Q: The target is a cold shock domain-containing protein from Escherichia coli: MEGVIKWFSEEKGYGFITATNNIDYYFHVSDIKGSLLPEKGQNAHFNAESTSKGHRAKNITLTKNNIASDNRLDFCKNCNKKSFQE

The starting antibody Fv, numbered sequentially along each chain, is: VH: QVQLQQSDAELVKPGASVKISCKASGYTYTRFYIHWVKQKPEQGLEWIGYIRMSDGSTKYNEKFKGKATLTADKSSSTAYMQLNSLTSEDSAVYFCKMTPHEYWGQGTTLTVSS VL: DIVMTQSQKFMSTSLGNRVSVTCKASQNVGNDVAWFQQKPGQSPKTLIYSAFLDLSGVPDRFTGSGSGTDFTLTINNVQSEDLAEYFCQQHKNGIPTFGGGTKLEIK

None of these binders has been made or tested, and all structures and binding effects are predictions.

The first step is heavy Y29F + T99V + H101Y. Y29 rests on target L36, T99 has no regular partner, and H101 contacts target V29 and L37 and hydrogen-bonds to the S35 backbone. What happens?

A: It scores about level with the start, which remains the baseline. Y101 reproduces the histidine's contacts, suggesting another polar ring can serve there. F29 moves to target S35, and V99 grazes E11.

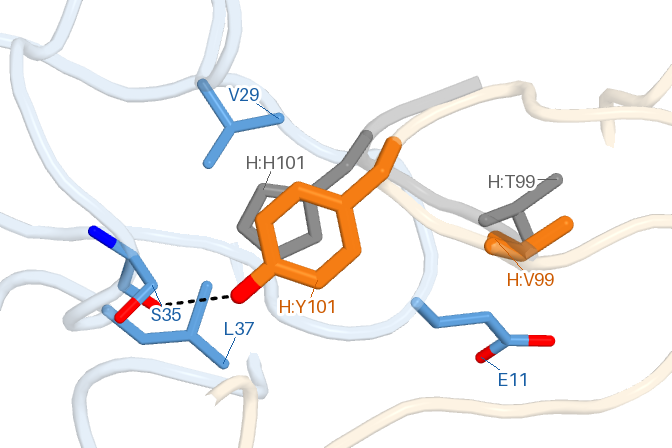
Heavy H101Y and T99V near target E11, V29, S35 and L37, with old side chains gray, new ones orange and target residues blue. In every panel, a dashed line is a polar contact in that particular model; only those that persist from model to model count as bonds in the text.

Q: What about heavy T28E + H101N + light S56Y? T28 grazes target S35, H101 bonds to it, and S56 hydrogen-bonds with target S30.

A: This scores below the baseline. No reliable binding arrangement emerges, so contacts cannot explain the loss.

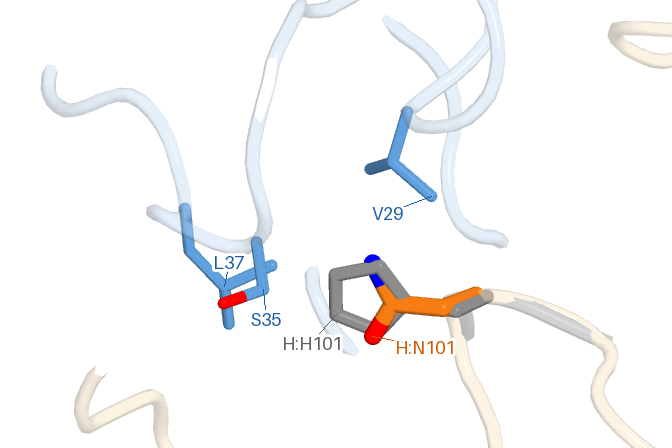
Heavy H101N overlaid on the earlier pose, near target V29, S35 and L37.

Q: Next is heavy Y29H + P100S + light F52L. Y29 meets target L36, P100 meets G13 and V29, and F52 meets Y26 and K53.

A: The variant scores below the baseline, with its placement uncertain. Polar replacements at heavy 29 and 100 may suit their nonpolar neighbors poorly.

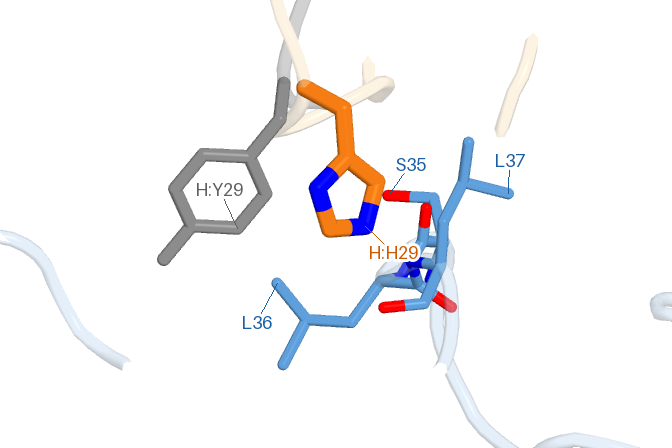
Heavy Y29H overlaid on the earlier pose, near target S35, L36 and L37.

Q: And heavy Y103F + light Y49V + F52I? Y103 has no lasting contact, framework residue Y49 lies against target K12 and H28, and F52 against Y26 and K53.

A: It scores far above the start and becomes the baseline. F103 grazes target S35, V49 only brushes K12 and H28, and I52 contacts K53, adding a hydrogen bond through its own backbone. As the binder repositions, heavy Y27 bonds to the target S35 backbone and light L53 reaches H28. Trimming two light-chain rings may allow a better fit, though no mutation is isolated.

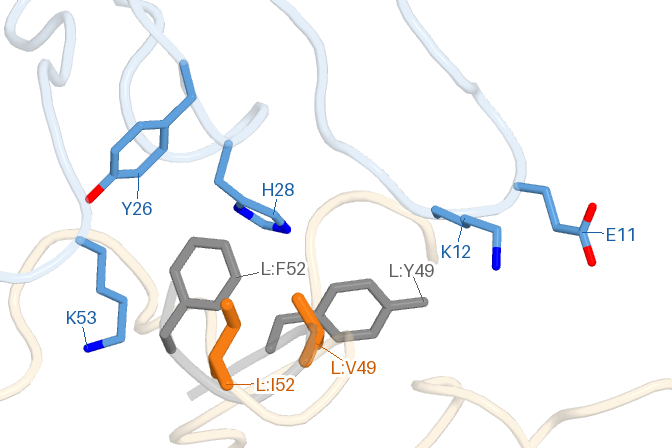
Light Y49V and F52I near target E11, K12, Y26, H28 and K53.

Q: How does heavy P100W + light S50M + L55Q fare? P100 sits against target G13 and V29, S50 skims K12 and Y14, and L55 contacts H28.

A: It scores far below the baseline and yields no dependable model of the complex. Tryptophan may be too bulky where proline nestles against the target's glycine.

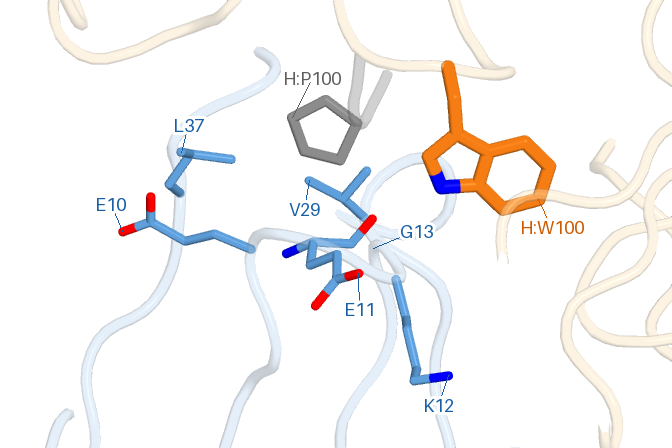
Heavy P100W overlaid on the earlier pose, near target E10, K12, G13, V29 and L37.

Q: Then comes heavy F103Y + light I52A + I95L. F103 brushes target S35, I52 contacts and bonds to K53, and I95 has no regular partner.

A: The result scores below the baseline. A52 hardly reaches target K53, while Y103 and L95 make no lasting contact. The binder shifts, and heavy Y27 and H101 lose their bonds to the target S35 backbone, a plausible cause.

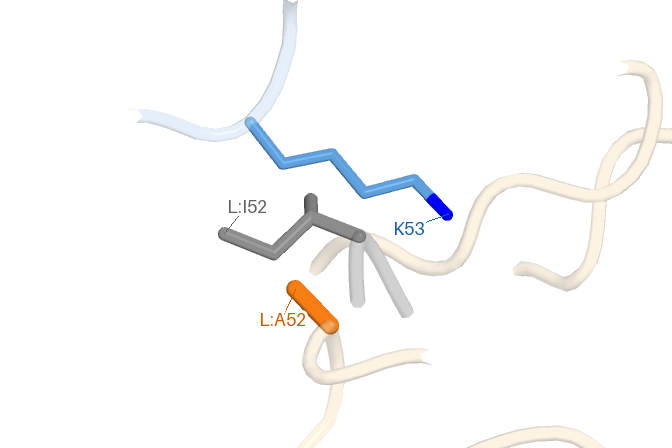
Light I52A beside target K53.

Q: What of heavy R31F + H101V + light L55V? R31 forms salt bridges with target E10 and E39, H101 contacts V29, S35 and L37, and L55 meets H28.

A: That scores far below the baseline. F31 lies against target E10 and L37 but cannot pair with the acids. V101 keeps only target V29, and V55 loses H28. Nonpolar side chains probably cannot replace the lost charge pairing and hydrogen bonding.

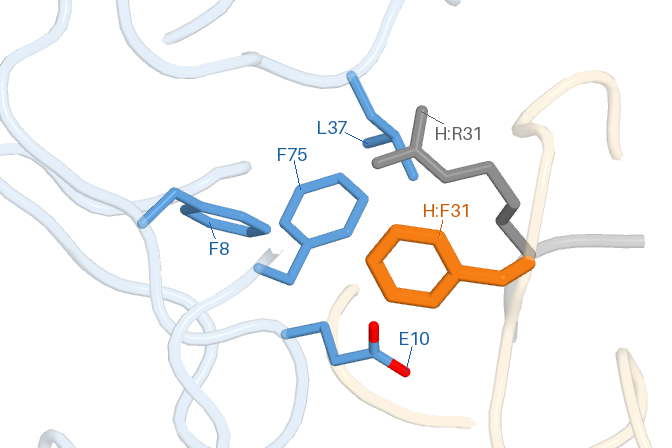
Heavy R31F near target F8, E10, L37 and F75, with the old binder overlaid on the new pose.

Q: Consider heavy Y29F + F103Y + light V49Y. Y29 contacts target L36, F103 grazes S35, and V49 brushes K12 and H28.

A: It scores below the baseline. F29 moves to target S35, Y103 loses contact, and Y49 leans on H28. Meanwhile light L53 loses target H28, and heavy Y27 and light S56 lose bonds to S35 and S30. The restored ring at 49 may displace its neighbors.

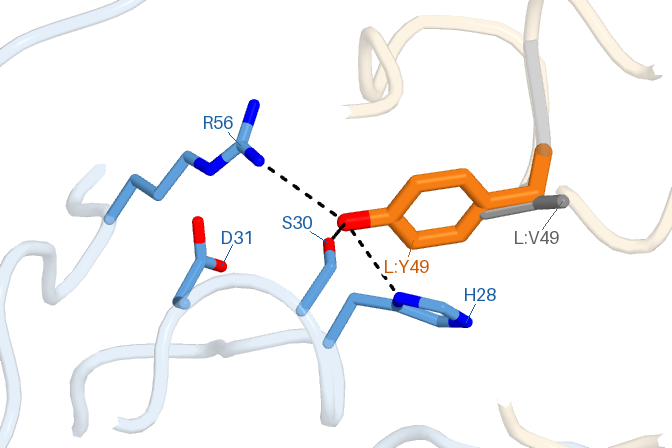
Light V49Y near target H28, S30, D31 and R56, with the old binder overlaid on the new pose.

Q: And heavy T99V + H101G + light I52S? T99 has no regular partner, H101 contacts target V29, S35 and L37, and I52 holds K53.

A: This one scores below the baseline. V99 gains target E11, but G101 and S52 only skim V29 and K53, and the binder moves. Shrinking both side chains likely removes too much packing.

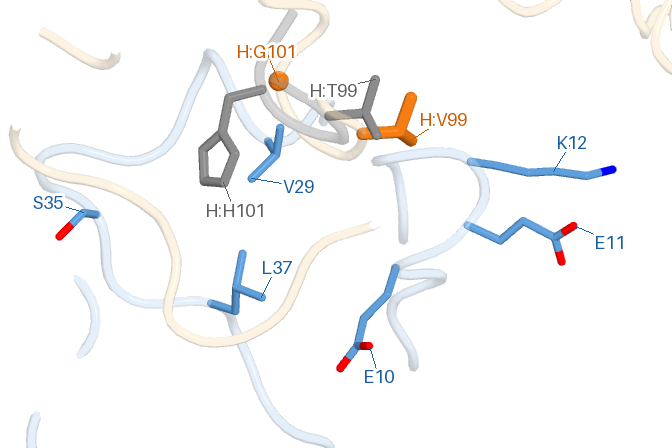
Heavy H101G and T99V near target E10, E11, K12, V29, S35 and L37.

Q: What does heavy I34M do alone? I34 makes no lasting target contact.

A: It scores above the baseline and is carried forward. M34 also stays off the target, but heavy P100 gains target E10 and F103 settles against S35. The effect seems indirect, perhaps through flexible methionine adjusting the packing beneath the loops.

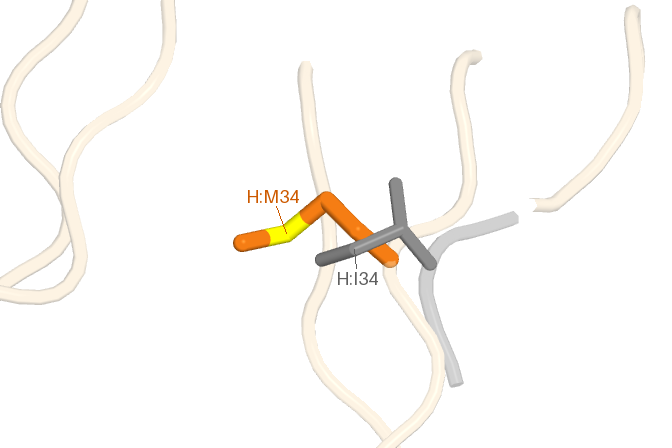
Heavy I34M, with no target residue close enough to draw.

Q: Next is light S50R + D54T + S56Y. S50 grazes target Y14, D54 forms salt bridges with K53 and R56, and S56 bonds to S30 and touches D31.

A: The combination scores far below the baseline. R50 gains target Y14 and F16, T54 keeps only a backbone bond to R56, and Y56 touches S30 without bonding. Heavy Y27 and H101 lose their bonds to the target S35 backbone, so the added bulk may push the binder out of position.

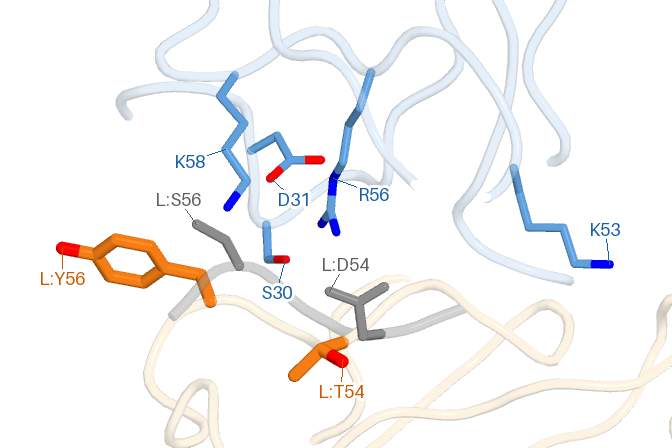
Light S56Y and D54T near target S30, D31, K53, R56 and K58.

Q: What about heavy Y29F by itself? Y29 rests on target L36.

A: Alone, it scores below the baseline. F29 keeps target L36, yet heavy Y27 loses its bond to the S35 backbone and F103 loses its S35 contact. The hydroxyl may help position this region. The first step's tie could reflect its other mutations or its different baseline.

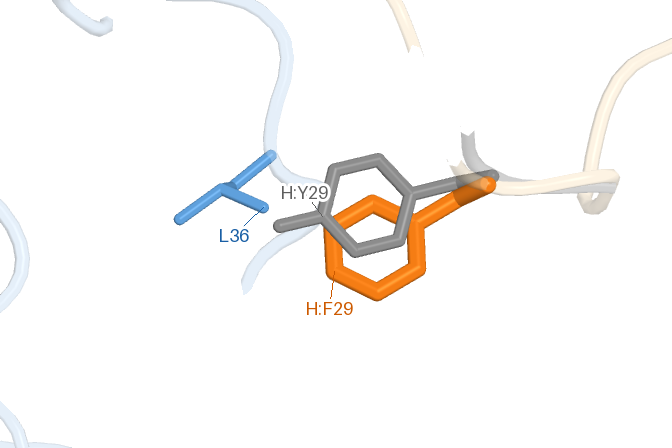
Heavy Y29F beside target L36, with the old binder overlaid on the new pose.

Q: And light P96A? P96 has no regular target partner.

A: It scores about even with the baseline and is not kept. A96 also stays off the target, so the proline appears unimportant for predicted binding.

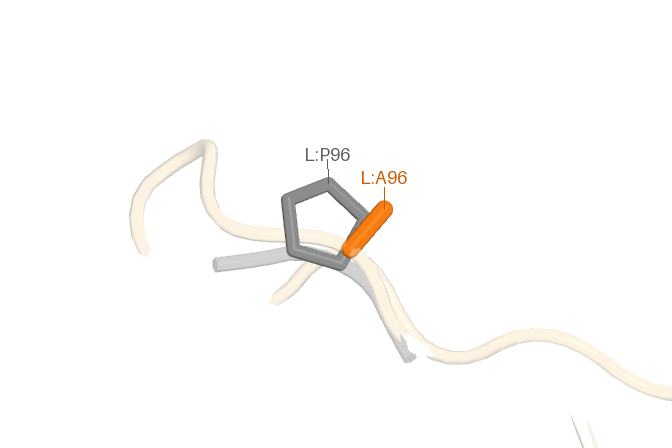
Light P96A, with the old binder overlaid on the new pose and no target residue close enough to draw.

Q: How about heavy Y33N + light D54N + H91S? Y33 and H91 make no lasting contact, while D54 pairs with target K53 and R56 and bonds to R56 through its backbone.

A: This scores above the baseline and replaces it. N54 keeps the backbone bond without the salt bridges, so the charge appears dispensable here. N33 and S91 stay off the target, and heavy P100 loses target E10. The contacts do not explain the gain.

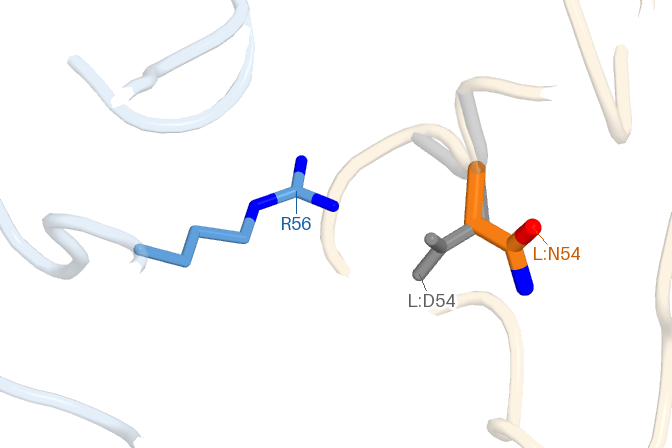
Light D54N beside target R56, with the old binder overlaid on the new pose.

Q: Then heavy H101A + light V49Y + I52F? H101 contacts target V29 and bonds to the S35 backbone, V49 brushes H28, and I52 meets K53 and F84.

A: It scores far below the baseline. A101 loses the bond. Y49 contacts target Y14 and H28, while F52 contacts F84 and bonds to K53. Light L53 loses both target Y14 and H28, suggesting that the tyrosine crowds it out.

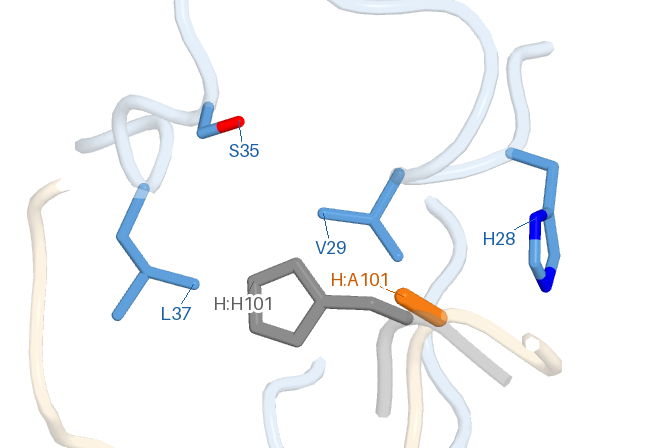
Heavy H101A near target H28, V29, S35 and L37.

Q: What happens with heavy Y29L + light V49I + I52K? Y29 contacts target L36, V49 skims H28, and I52 lies against K53 and F84.

A: The variant scores far below the baseline. L29 loses contact, I49 touches the target only lightly, and K52 just grazes target K53, where like charges may repel. The binder shifts, and heavy Y27 and light S56 lose bonds to target S35 and S30.

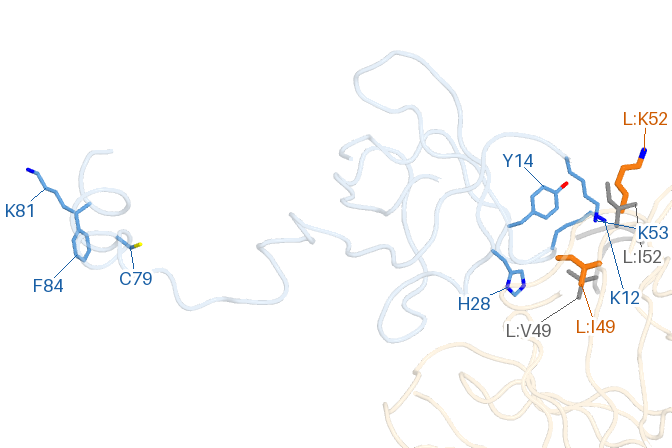
Light I52K and V49I near target K12, Y14, H28, K53 and F84.

Q: And light N31Q + I52T + S56L? N31 bonds to the target C79 backbone, I52 contacts K53 and F84, and S56 bonds to S30 and touches D31.

A: That scores far below the baseline, with no trustworthy placement. Leucine may fit poorly beside the polar target S30 and D31, but any of the mutations could be responsible.

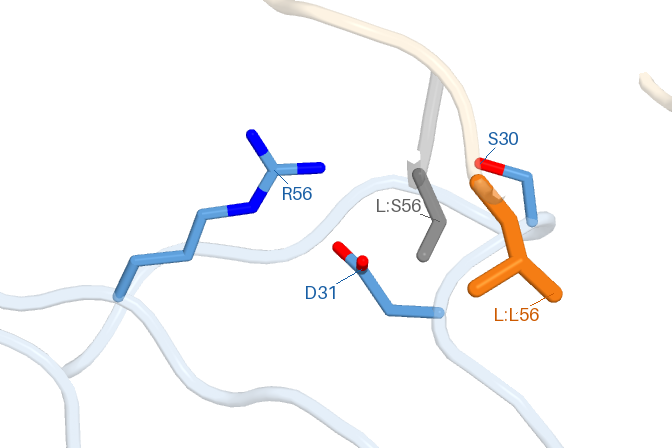
Light S56L near target S30, D31 and R56.

Q: What about heavy F103H + light I52Q + S56R? F103 rests on target S35, I52 on K53 and F84, and S56 on S30 and D31.

A: It scores far below the baseline. H103 loses target S35, and Q52 keeps K53 but loses F84. Light R56 still bonds to target S30, though it no longer touches D31. Lost nonpolar packing is a plausible cause.

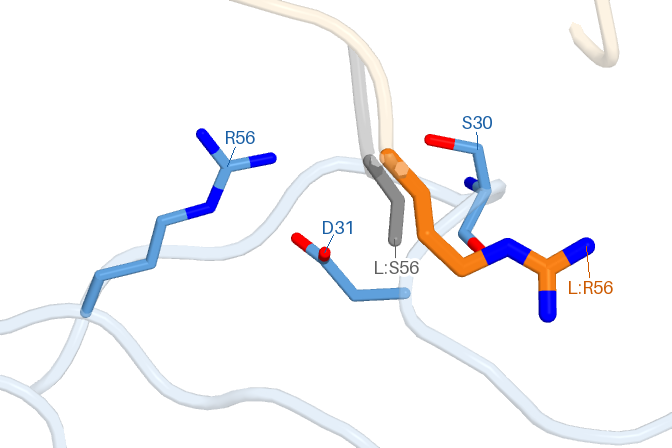
Light S56R near target S30, D31 and R56.

Q: Which design is best overall?

A: The one carrying heavy Y33N + I34M + Y103F and light Y49V + F52I + D54N + H91S. It scores far above the start, with a confidently predicted interface: VH: QVQLQQSDAELVKPGASVKISCKASGYTYTRFNMHWVKQKPEQGLEWIGYIRMSDGSTKYNEKFKGKATLTADKSSSTAYMQLNSLTSEDSAVYFCKMTPHEFWGQGTTLTVSS VL: DIVMTQSQKFMSTSLGNRVSVTCKASQNVGNDVAWFQQKPGQSPKTLIVSAILNLSGVPDRFTGSGSGTDFTLTINNVQSEDLAEYFCQQSKNGIPTFGGGTKLEIK

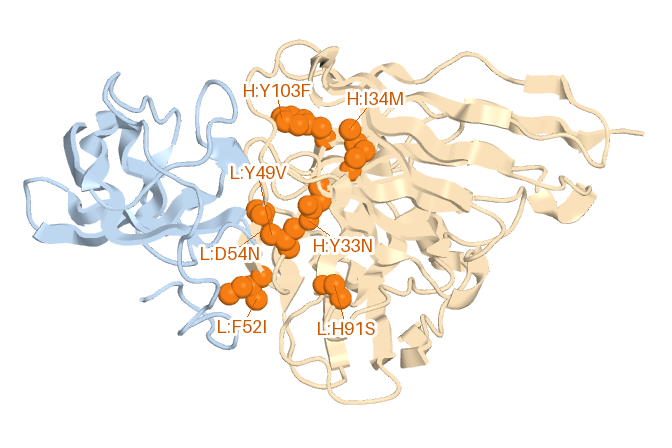
The final complex, with the target pale blue, the binder pale orange and side chains that differ from the start as orange spheres.

Q: What does this target want from a binder?

A: On the heavy chain, the predictions favor Y27 and a polar ring such as H101 bonding to the target S35 backbone, with F103 alongside. They also favor tyrosine at 29 against target L36, compact P100 against G13, and positive R31 opposite E10. Methionine at 34 helps without a direct contact.

On the light chain, they favor a small framework residue at 49 and aliphatic side chains at 52, 53 and 55, against target K53, F84, Y14, Y26 and H28. D32 pairs with target K12, and N31 bonds to the C79 backbone. Positions 54 and 56 bond through their backbones to target R56 and S30, with neutral asparagine and small serine serving well.

The predictions disfavor removing the heavy Y29 hydroxyl, shrinking heavy 101, enlarging light 56, restoring tyrosine at light 49, and placing small or polar residues at light 52. Except for Y29F, those warnings rest on combined mutations, so each position's share remains uncertain.